Client: The target is the DNA-binding response regulator MtrA from Anaerolineae bacterium, and the binder is a 71-residue minibinder.

Target sequence: MSNLTKVLLVDDDPSTRHLFEAVLEYHNIQLMIAGSESEAVECLKETSPDIIVLDIVLPGKDGYKVLKTLRATPQCQCPVIATTAYYTLDSLPEFVQRGFDGYLLKPIHPENLVQYLEGVVGG

Starting binder sequence: PKRKLHIANWLADDDLMSEEEKYERKKEIAEKIIKIAKENGVDEVTVDFYNDGSIYIYKDENGEFKYKIIR

Folding the sequences together gives this model.
Amino acid sequence: MSNLTKVLLVDDDPSTRHLFEAVLEYHNIQLMIAGSESEAVECLKETSPDIIVLDIVLPGKDGYKVLKTLRATPQCQCPVIATTAYYTLDSLPEFVQRGFDGYLLKPIHPENLVQYLEGVVGG
Amino acid sequence: PKRKLHIANWLADDDLMSEEEKYERKKEIAEKIIKIAKENGVDEVTVDFYNDGSIYIYKDENGEFKYKIIR
Repeated sequence: MSNLTKVLLVDDDPSTRHLFEAVLEYHNIQLMIAGSESEAVECLKETSPDIIVLDIVLPGKDGYKVLKTLRATPQCQCPVIATTAYYTLDSLPEFVQRGFDGYLLKPIHPENLVQYLEGVVGG
Repeated sequence: PKRKLHIANWLADDDLMSEEEKYERKKEIAEKIIKIAKENGVDEVTVDFYNDGSIYIYKDENGEFKYKIIR
């Protein structure tokens, strides 16, 4: 079993934050939340999460640029998953080219969240 | 090293699809993702349809893409 113990969520949507808080608490997984690129970078200076979930629709920022910034941070050696309310298969080549390790389409089903994250980390 | 991609997405907007219709849609999605994987250097893809099962896409011993549909 992988040691999924620490997740960084970069998302300013209250519904997504509440979902992650409830599900991860139930599974005894530590959650750090950032509402912006700068908050995420500050979190990464303090610790190295096992996985990052990044909302690609952040106010005032391009989510692909945020990914690039996070990857330049030495503490970000973990998988980074995009989350979004919008997706088509036509978007998949860009996700791959920009370096995402996967994506979670919103609304996220609570029953599947931890299983998905564990699968990404390597189970 | 292998490039892996992990997708979670629902299969349908509602629950009105029959199991036969769901199977055919998964098959269509698998074929489309294989084309994209070939073109973009991805070696393995998992697709989690939440409550509607999953698809596992991989390369066999000969380097050919295959998939399994998991209910």

All structures, contacts and binding effects discussed here are computed predictions, not measurements.

Client: The first variant is Ile7Phe + Asp48Ser, with one residue on each of the binder's first two strands. How does it compare with the starting design?

Consultant: It comes out level in the prediction, so the starting design remains the running best. Binder Ile7 packs on target Leu92 and Tyr103; Phe7 keeps both and adds Gly102. Asp48 only grazes target Asn112, and Ser48 makes no lasting contact. A larger nonpolar side chain probably still suits this greasy spot, but brings no predicted gain.

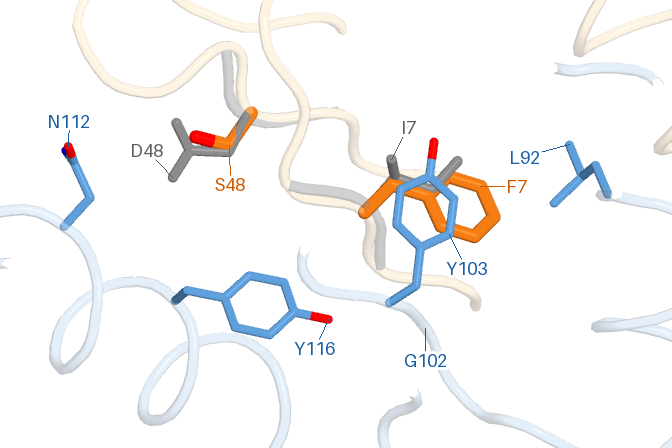
Ile7Phe + Asp48Ser in close-up, old side chains gray and new ones orange, with target residues including Leu92, Gly102 and Tyr103 in blue. Throughout, dashed lines are the polar contacts of just the one model drawn; some don't hold up in repeat predictions, and the text doesn't count them.

Client: What about Ala8Pro + Tyr50Trp? Ala8 is on strand 1 and Tyr50 in a loop.

Consultant: This variant ranks lower, and neither mutation is kept. In the running best, Ala8 pairs backbone to backbone with target Tyr103 and Leu105, while the Tyr50 side chain hydrogen-bonds to the backbone of Leu105 and packs on His109 and Asn112. The model finds no dependable placement for the variant, so there are no new contacts to read. Proline is a poor fit for a paired strand, which may be the trouble, but Tyr50Trp is not tested separately.

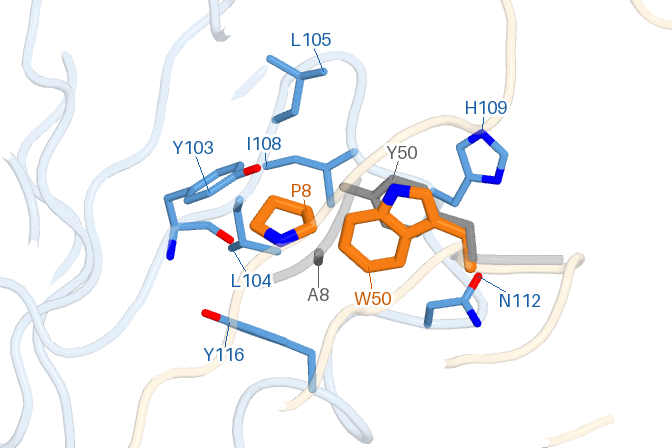
Ala8Pro + Tyr50Trp, laid onto the earlier design's pose, with target residues including Tyr103, Leu105 and His109.

Client: Next, Lys32Glu + Tyr50Glu, the first on helix 1 and the second in that same loop?

Consultant: It is predicted to weaken binding, and the running best stays. Glu32 still packs on target Leu89, as Lys32 does. Glu50 hydrogen-bonds to target His109 but gives up the bond to the Leu105 backbone and the packing on Asn112. Binder Trp10 picks up Tyr87 and Leu89, while Leu5 loses Leu92. With losses and gains mixed, the contacts don't show which mutation is responsible.

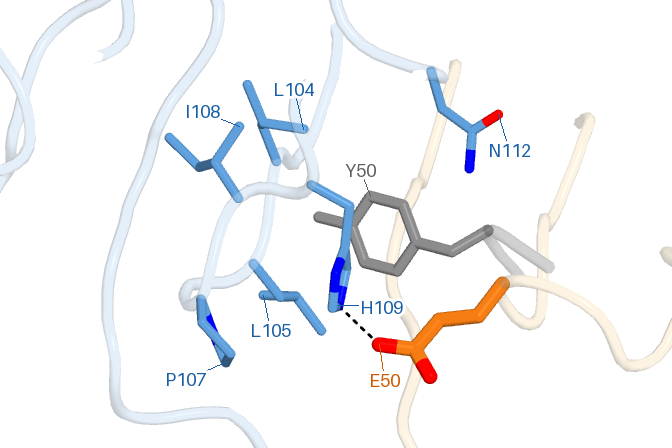
Tyr50Glu in close-up, with target residues including Leu105, His109 and Asn112.

Client: And Arg3Ile + Ile36Phe, on strand 1 and helix 1?

Consultant: It underperforms the running best in silico and is dropped. The Arg3 side chain hydrogen-bonds to the backbone of target Val96 and Phe100; Ile3 keeps only the packing on Val96, since a nonpolar side chain cannot make those bonds. Ile36 packs on Leu92 and Pro93, whereas Phe36 packs on Val96 and Gln97. The whole pose shifts as well, so the two effects can't be separated.

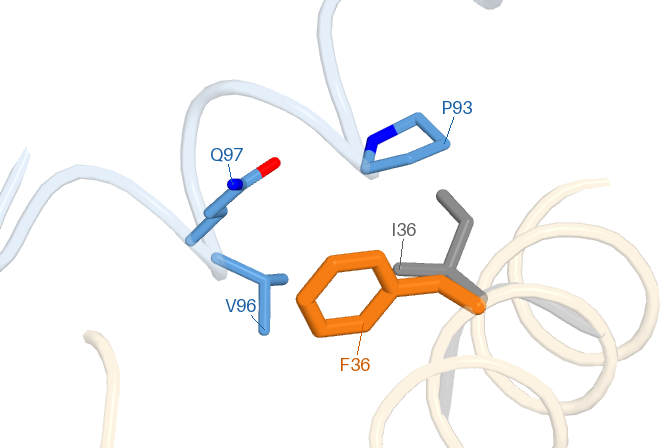
Ile36Phe, with the old binder laid onto the new pose, and target residues Pro93, Val96 and Gln97.

Client: Then Lys4Arg alone, also on strand 1?

Consultant: No real change: it ranks about the same, and Lys4 stays. Lys4 only brushes target Asp101, while Arg4 packs on Gly123 at the end of the target chain. The mutation keeps the positive charge, which probably explains why so little moves.

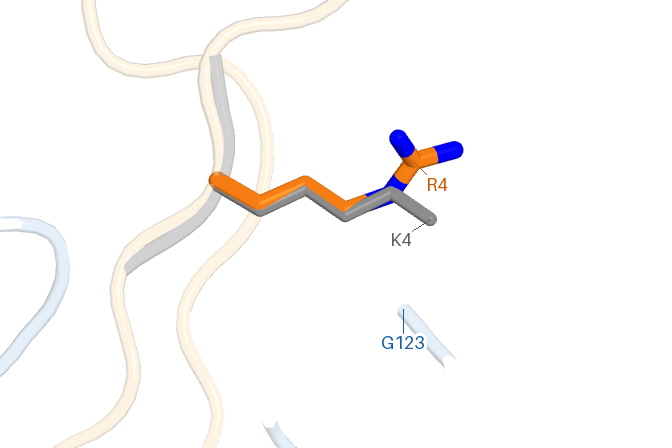
Lys4Arg in close-up, with target residue Gly123.

Client: Ile7Trp puts a still larger ring at position 7. What happens?

Consultant: It comes out behind in the prediction, and Ile7 is retained. Trp7 keeps target Tyr103, adding a hydrogen bond to it, and reaches Leu89, but loses Leu92. Nearby, binder Asn9 lets go of Tyr103 and Ile33 lets go of Leu89. Tryptophan may simply be too bulky here, disturbing its neighbors more than its new contacts repay.

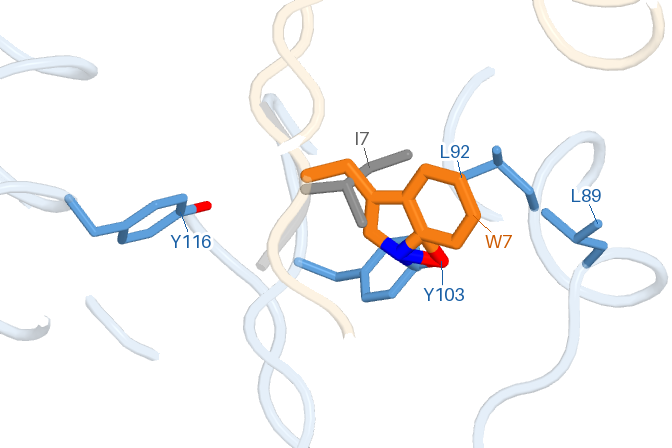
Ile7Trp in close-up, with target residues including Leu89, Leu92 and Tyr103.

Client: How does Arg3Glu + Trp10Tyr do? Trp10 is in the loop just after strand 1.

Consultant: Predicted binding weakens, so neither mutation goes forward. Glu3 has no steady target contact, and Arg3's bonds to the Val96 and Phe100 backbone are gone. Trp10 packs on target Leu105, Lys106 and Pro107; Tyr10 trades Lys106 for His109 and adds hydrogen bonds to His109 and the Pro107 backbone. Position 10 thus looks well served, which makes the loss at position 3 a plausible cause, though not an isolated one.

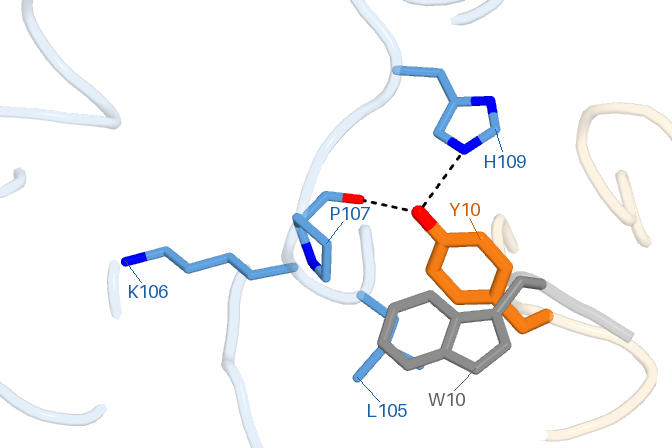
Trp10Tyr in close-up, with target residues Leu105, Lys106, Pro107 and His109.

Client: Ala8Gly + Tyr50Asp returns to two positions already discussed. Where does it rank?

Consultant: About even with the running best, which stays in place. Gly8 keeps the backbone pairing with target Tyr103 and Leu105 but loses side-chain packing on Leu104 and Tyr116. Asp50 gives up the bond to the Leu105 backbone, yet bonds to His109 and still packs on Asn112. Binder Asn9 also gains bonds to the backbone of Leu105 and Pro107. These new polar contacts may offset what is lost.

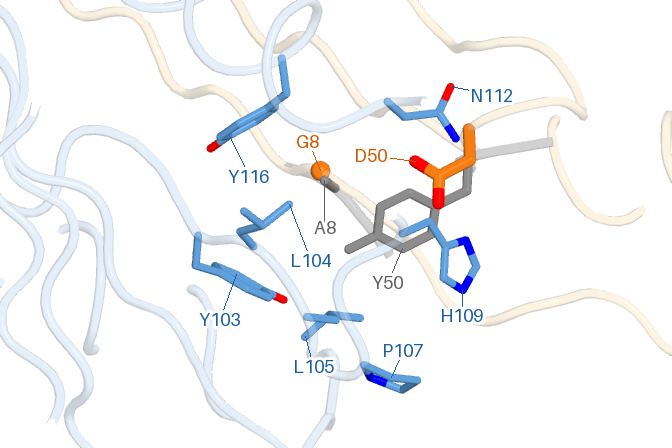
Ala8Gly + Tyr50Asp in close-up, with target residues including Tyr103, Leu105, His109 and Asn112.

Client: What does Leu5Tyr + Asn9Leu do, with Leu5 on strand 1 and Asn9 just beyond it?

Consultant: It ranks lower, and both original residues stay. Tyr5 holds on to target Leu92, Val96 and Asp101 and adds Phe100 and Gly102. Leu9 keeps Leu105 but swaps Tyr103 for Tyr87. On contacts alone this looks no poorer, so they don't explain the result.

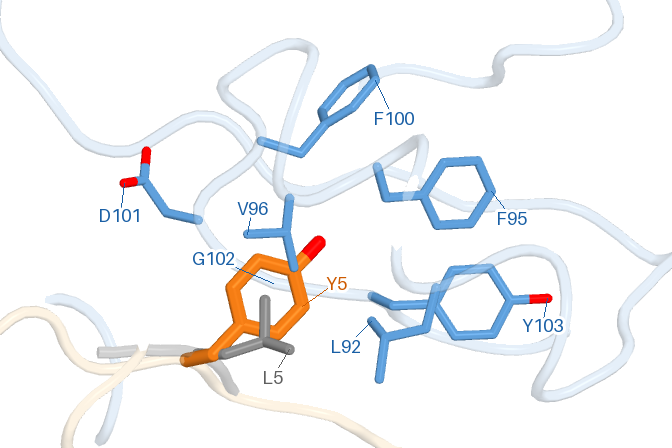
Leu5Tyr in close-up, with target residues including Leu92, Val96, Phe100 and Asp101.

Client: And Leu5Met + Asn9Asp, at the same two positions?

Consultant: This one falls far behind in the prediction, and the running best is unchanged. The model no longer settles on a reliable arrangement of the two chains, so the original contacts of Leu5 and Asn9 have no trustworthy counterparts. Both replacements are close in size to the originals, and nothing here shows which one does the damage.

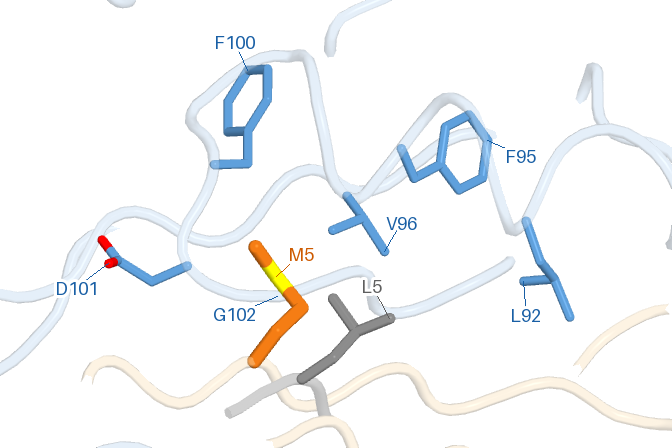
Leu5Met in close-up, with target residues including Leu92, Val96 and Asp101.

Client: Arg3Asn + Leu5Tyr pairs two strand 1 positions. What is the outcome?

Consultant: The variant underperforms in silico and is not adopted. Tyr5 makes the same broad contacts as before, from target Leu92 to Gly102. Asn3, however, touches nothing steadily, so Arg3's bonds to the Val96 and Phe100 backbone disappear. Asparagine is shorter and uncharged, and probably can't stand in for arginine, although Tyr5 may contribute too.

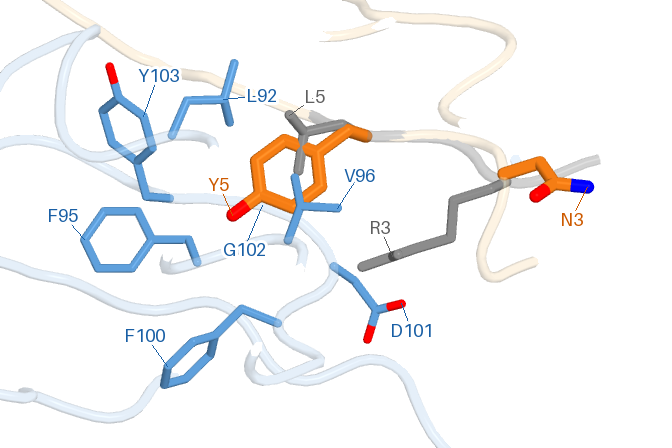
Arg3Asn + Leu5Tyr in close-up, with target residues including Val96, Phe100 and Asp101.

Client: How about Ile33His + Val42Phe, on helix 1 and in the loop after it?

Consultant: Binding is predicted to weaken, so Ile33 and Val42 remain. Ile33 packs on target Leu89 and Leu92; His33 merely skims Leu89 and Pro93. Phe42 has only a light touch on Val96, where Val42 packs properly. Arg3 loses its target contacts as well, and a new salt bridge from binder Arg25 to target Asp90 doesn't make up for it. Histidine is probably too polar for a leucine-lined surface.

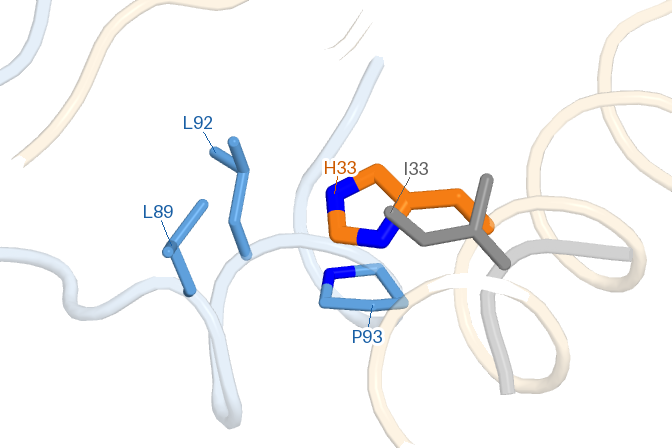
Ile33His in close-up, with target residues Leu89, Leu92 and Pro93.

Client: Now Trp10Leu, on its own in the loop after strand 1?

Consultant: It outperforms the running best in silico and replaces it. Leu10 keeps target Leu105, leaves Lys106 and Pro107, and packs on Tyr87 and Leu92 instead. Asn9 gains a side-chain bond to the Leu105 backbone, and Ile36 now reaches Val96. A compact nonpolar side chain probably suits this greasy surface better than a large ring. With a single mutation, the predicted gain belongs to position 10.

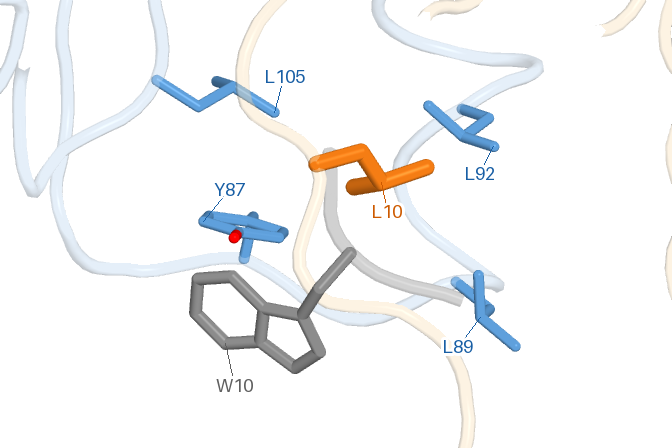
Trp10Leu, with the old binder laid onto the new pose, and target residues Tyr87, Leu89, Leu92 and Leu105.

Client: On top of that, Leu11Lys + Ile36Val, in the loop and on helix 1?

Consultant: The prediction puts it ahead, and both mutations are carried forward. Yet the contacts hardly change: position 11 still hydrogen-bonds through its own backbone to target Tyr87, and Val36 packs on Pro93, Val96 and Gln97 just as Ile36 does. Binder Phe49 gains Leu89. That is too little to explain the gain or to divide it between the mutations.

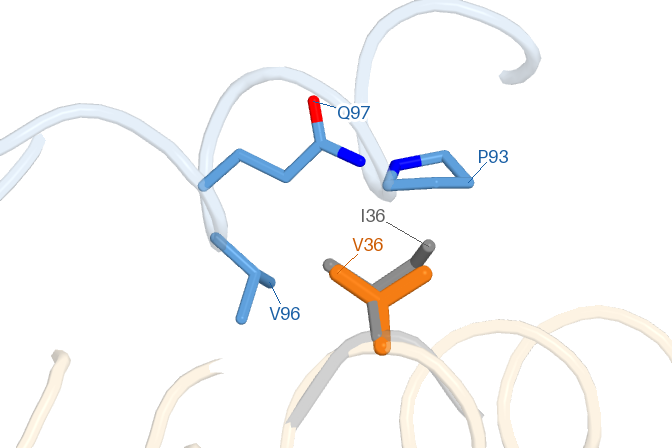
Ile36Val in close-up, with target residues Pro93, Val96 and Gln97.

Client: What does Asn9Ile + Val42Ile do to this new running best?

Consultant: It comes out behind, and neither mutation is kept. Ile42 packs on target Val96 as Val42 does. Ile9 keeps Leu105 and gains Tyr87, but loses the side-chain bond to the Leu105 backbone and the packing on His109. Isoleucine's side chain can't hydrogen-bond, so position 9 is the likelier source of the drop.

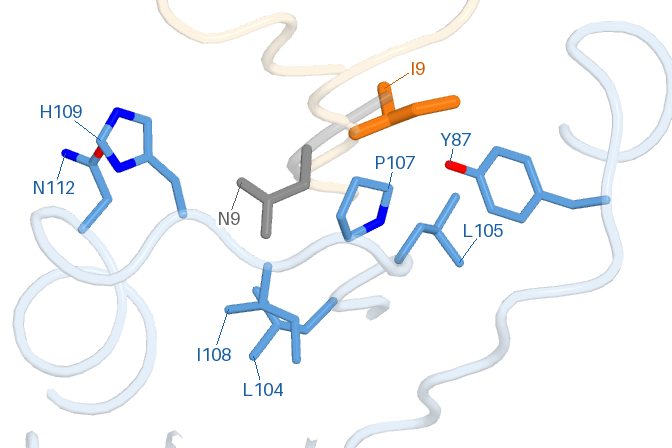
Asn9Ile in close-up, with target residues including Tyr87, Leu105 and His109.

Client: And Asp13Phe, alone, in the loop that leads toward helix 1?

Consultant: It is predicted to strengthen binding and becomes the running best. Phe13 itself only grazes target Leu89, much as Asp13 does. Around it, Ala12 gains Leu89 and Ile29 gains Leu92 and Pro93, while Leu10 gives up Leu89. A nonpolar ring may sit more comfortably than a charge beside this greasy surface, but its direct contact is too slight to prove the point.

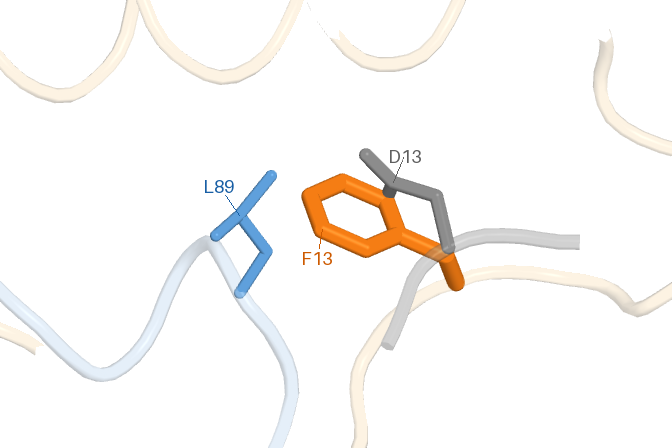
Asp13Phe in close-up, with target residue Leu89.

Client: Which design is the overall best, then?

Consultant: That last variant, carrying Trp10Leu, Leu11Lys, Asp13Phe and Ile36Val. It ranks far higher than the starting design in the prediction; whether it really binds is unknown.

Final binder sequence: PKRKLHIANLKAFDDLMSEEEKYERKKEIAEKIIKVAKENGVDEVTVDFYNDGSIYIYKDENGEFKYKIIR

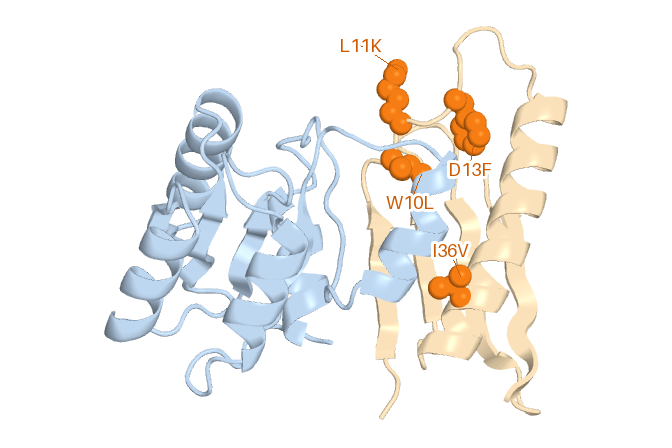
The whole final complex, target pale blue and binder pale orange, with the side chains that differ from the start as orange spheres.

Client: What does this target want from a binder?

Consultant: The predictions favor a paired strand beside a nonpolar helix face. On strand 1, binder His6 and Ala8 pair through their backbones with target Tyr103, and Ala8 also with Leu105. Proline at 8 is best avoided, though it is tried only alongside Tyr50Trp; glycine seems tolerable.

Between them, keep Ile7: phenylalanine is no better, and tryptophan alone is worse. Leu5 is also worth keeping, since tyrosine and methionine rank lower, always with a partner mutation.

Position 9 favors asparagine, whose side chain bonds to the Leu105 backbone and to Asn112; leucine, isoleucine and aspartate all fall behind, again in pairs. Position 10 wants a compact nonpolar residue, and leucine has the clearest support. Phe13 also helps by itself, for reasons the contacts leave open.

On the helix, Ile29, Ile33 and Val36 cover target Leu92, Pro93 and Val96, with Val42 adding to Val96. Medium-sized nonpolar side chains fit there; histidine at 33 and phenylalanine at 36 appear only in weaker pairs.

Two positions call for caution. Every replacement of Arg3 ranks lower, but always in company, and its contacts are absent from the final interface. Tyr50 packs on His109 and bonds to Glu111, yet aspartate there comes out level when paired with Ala8Gly.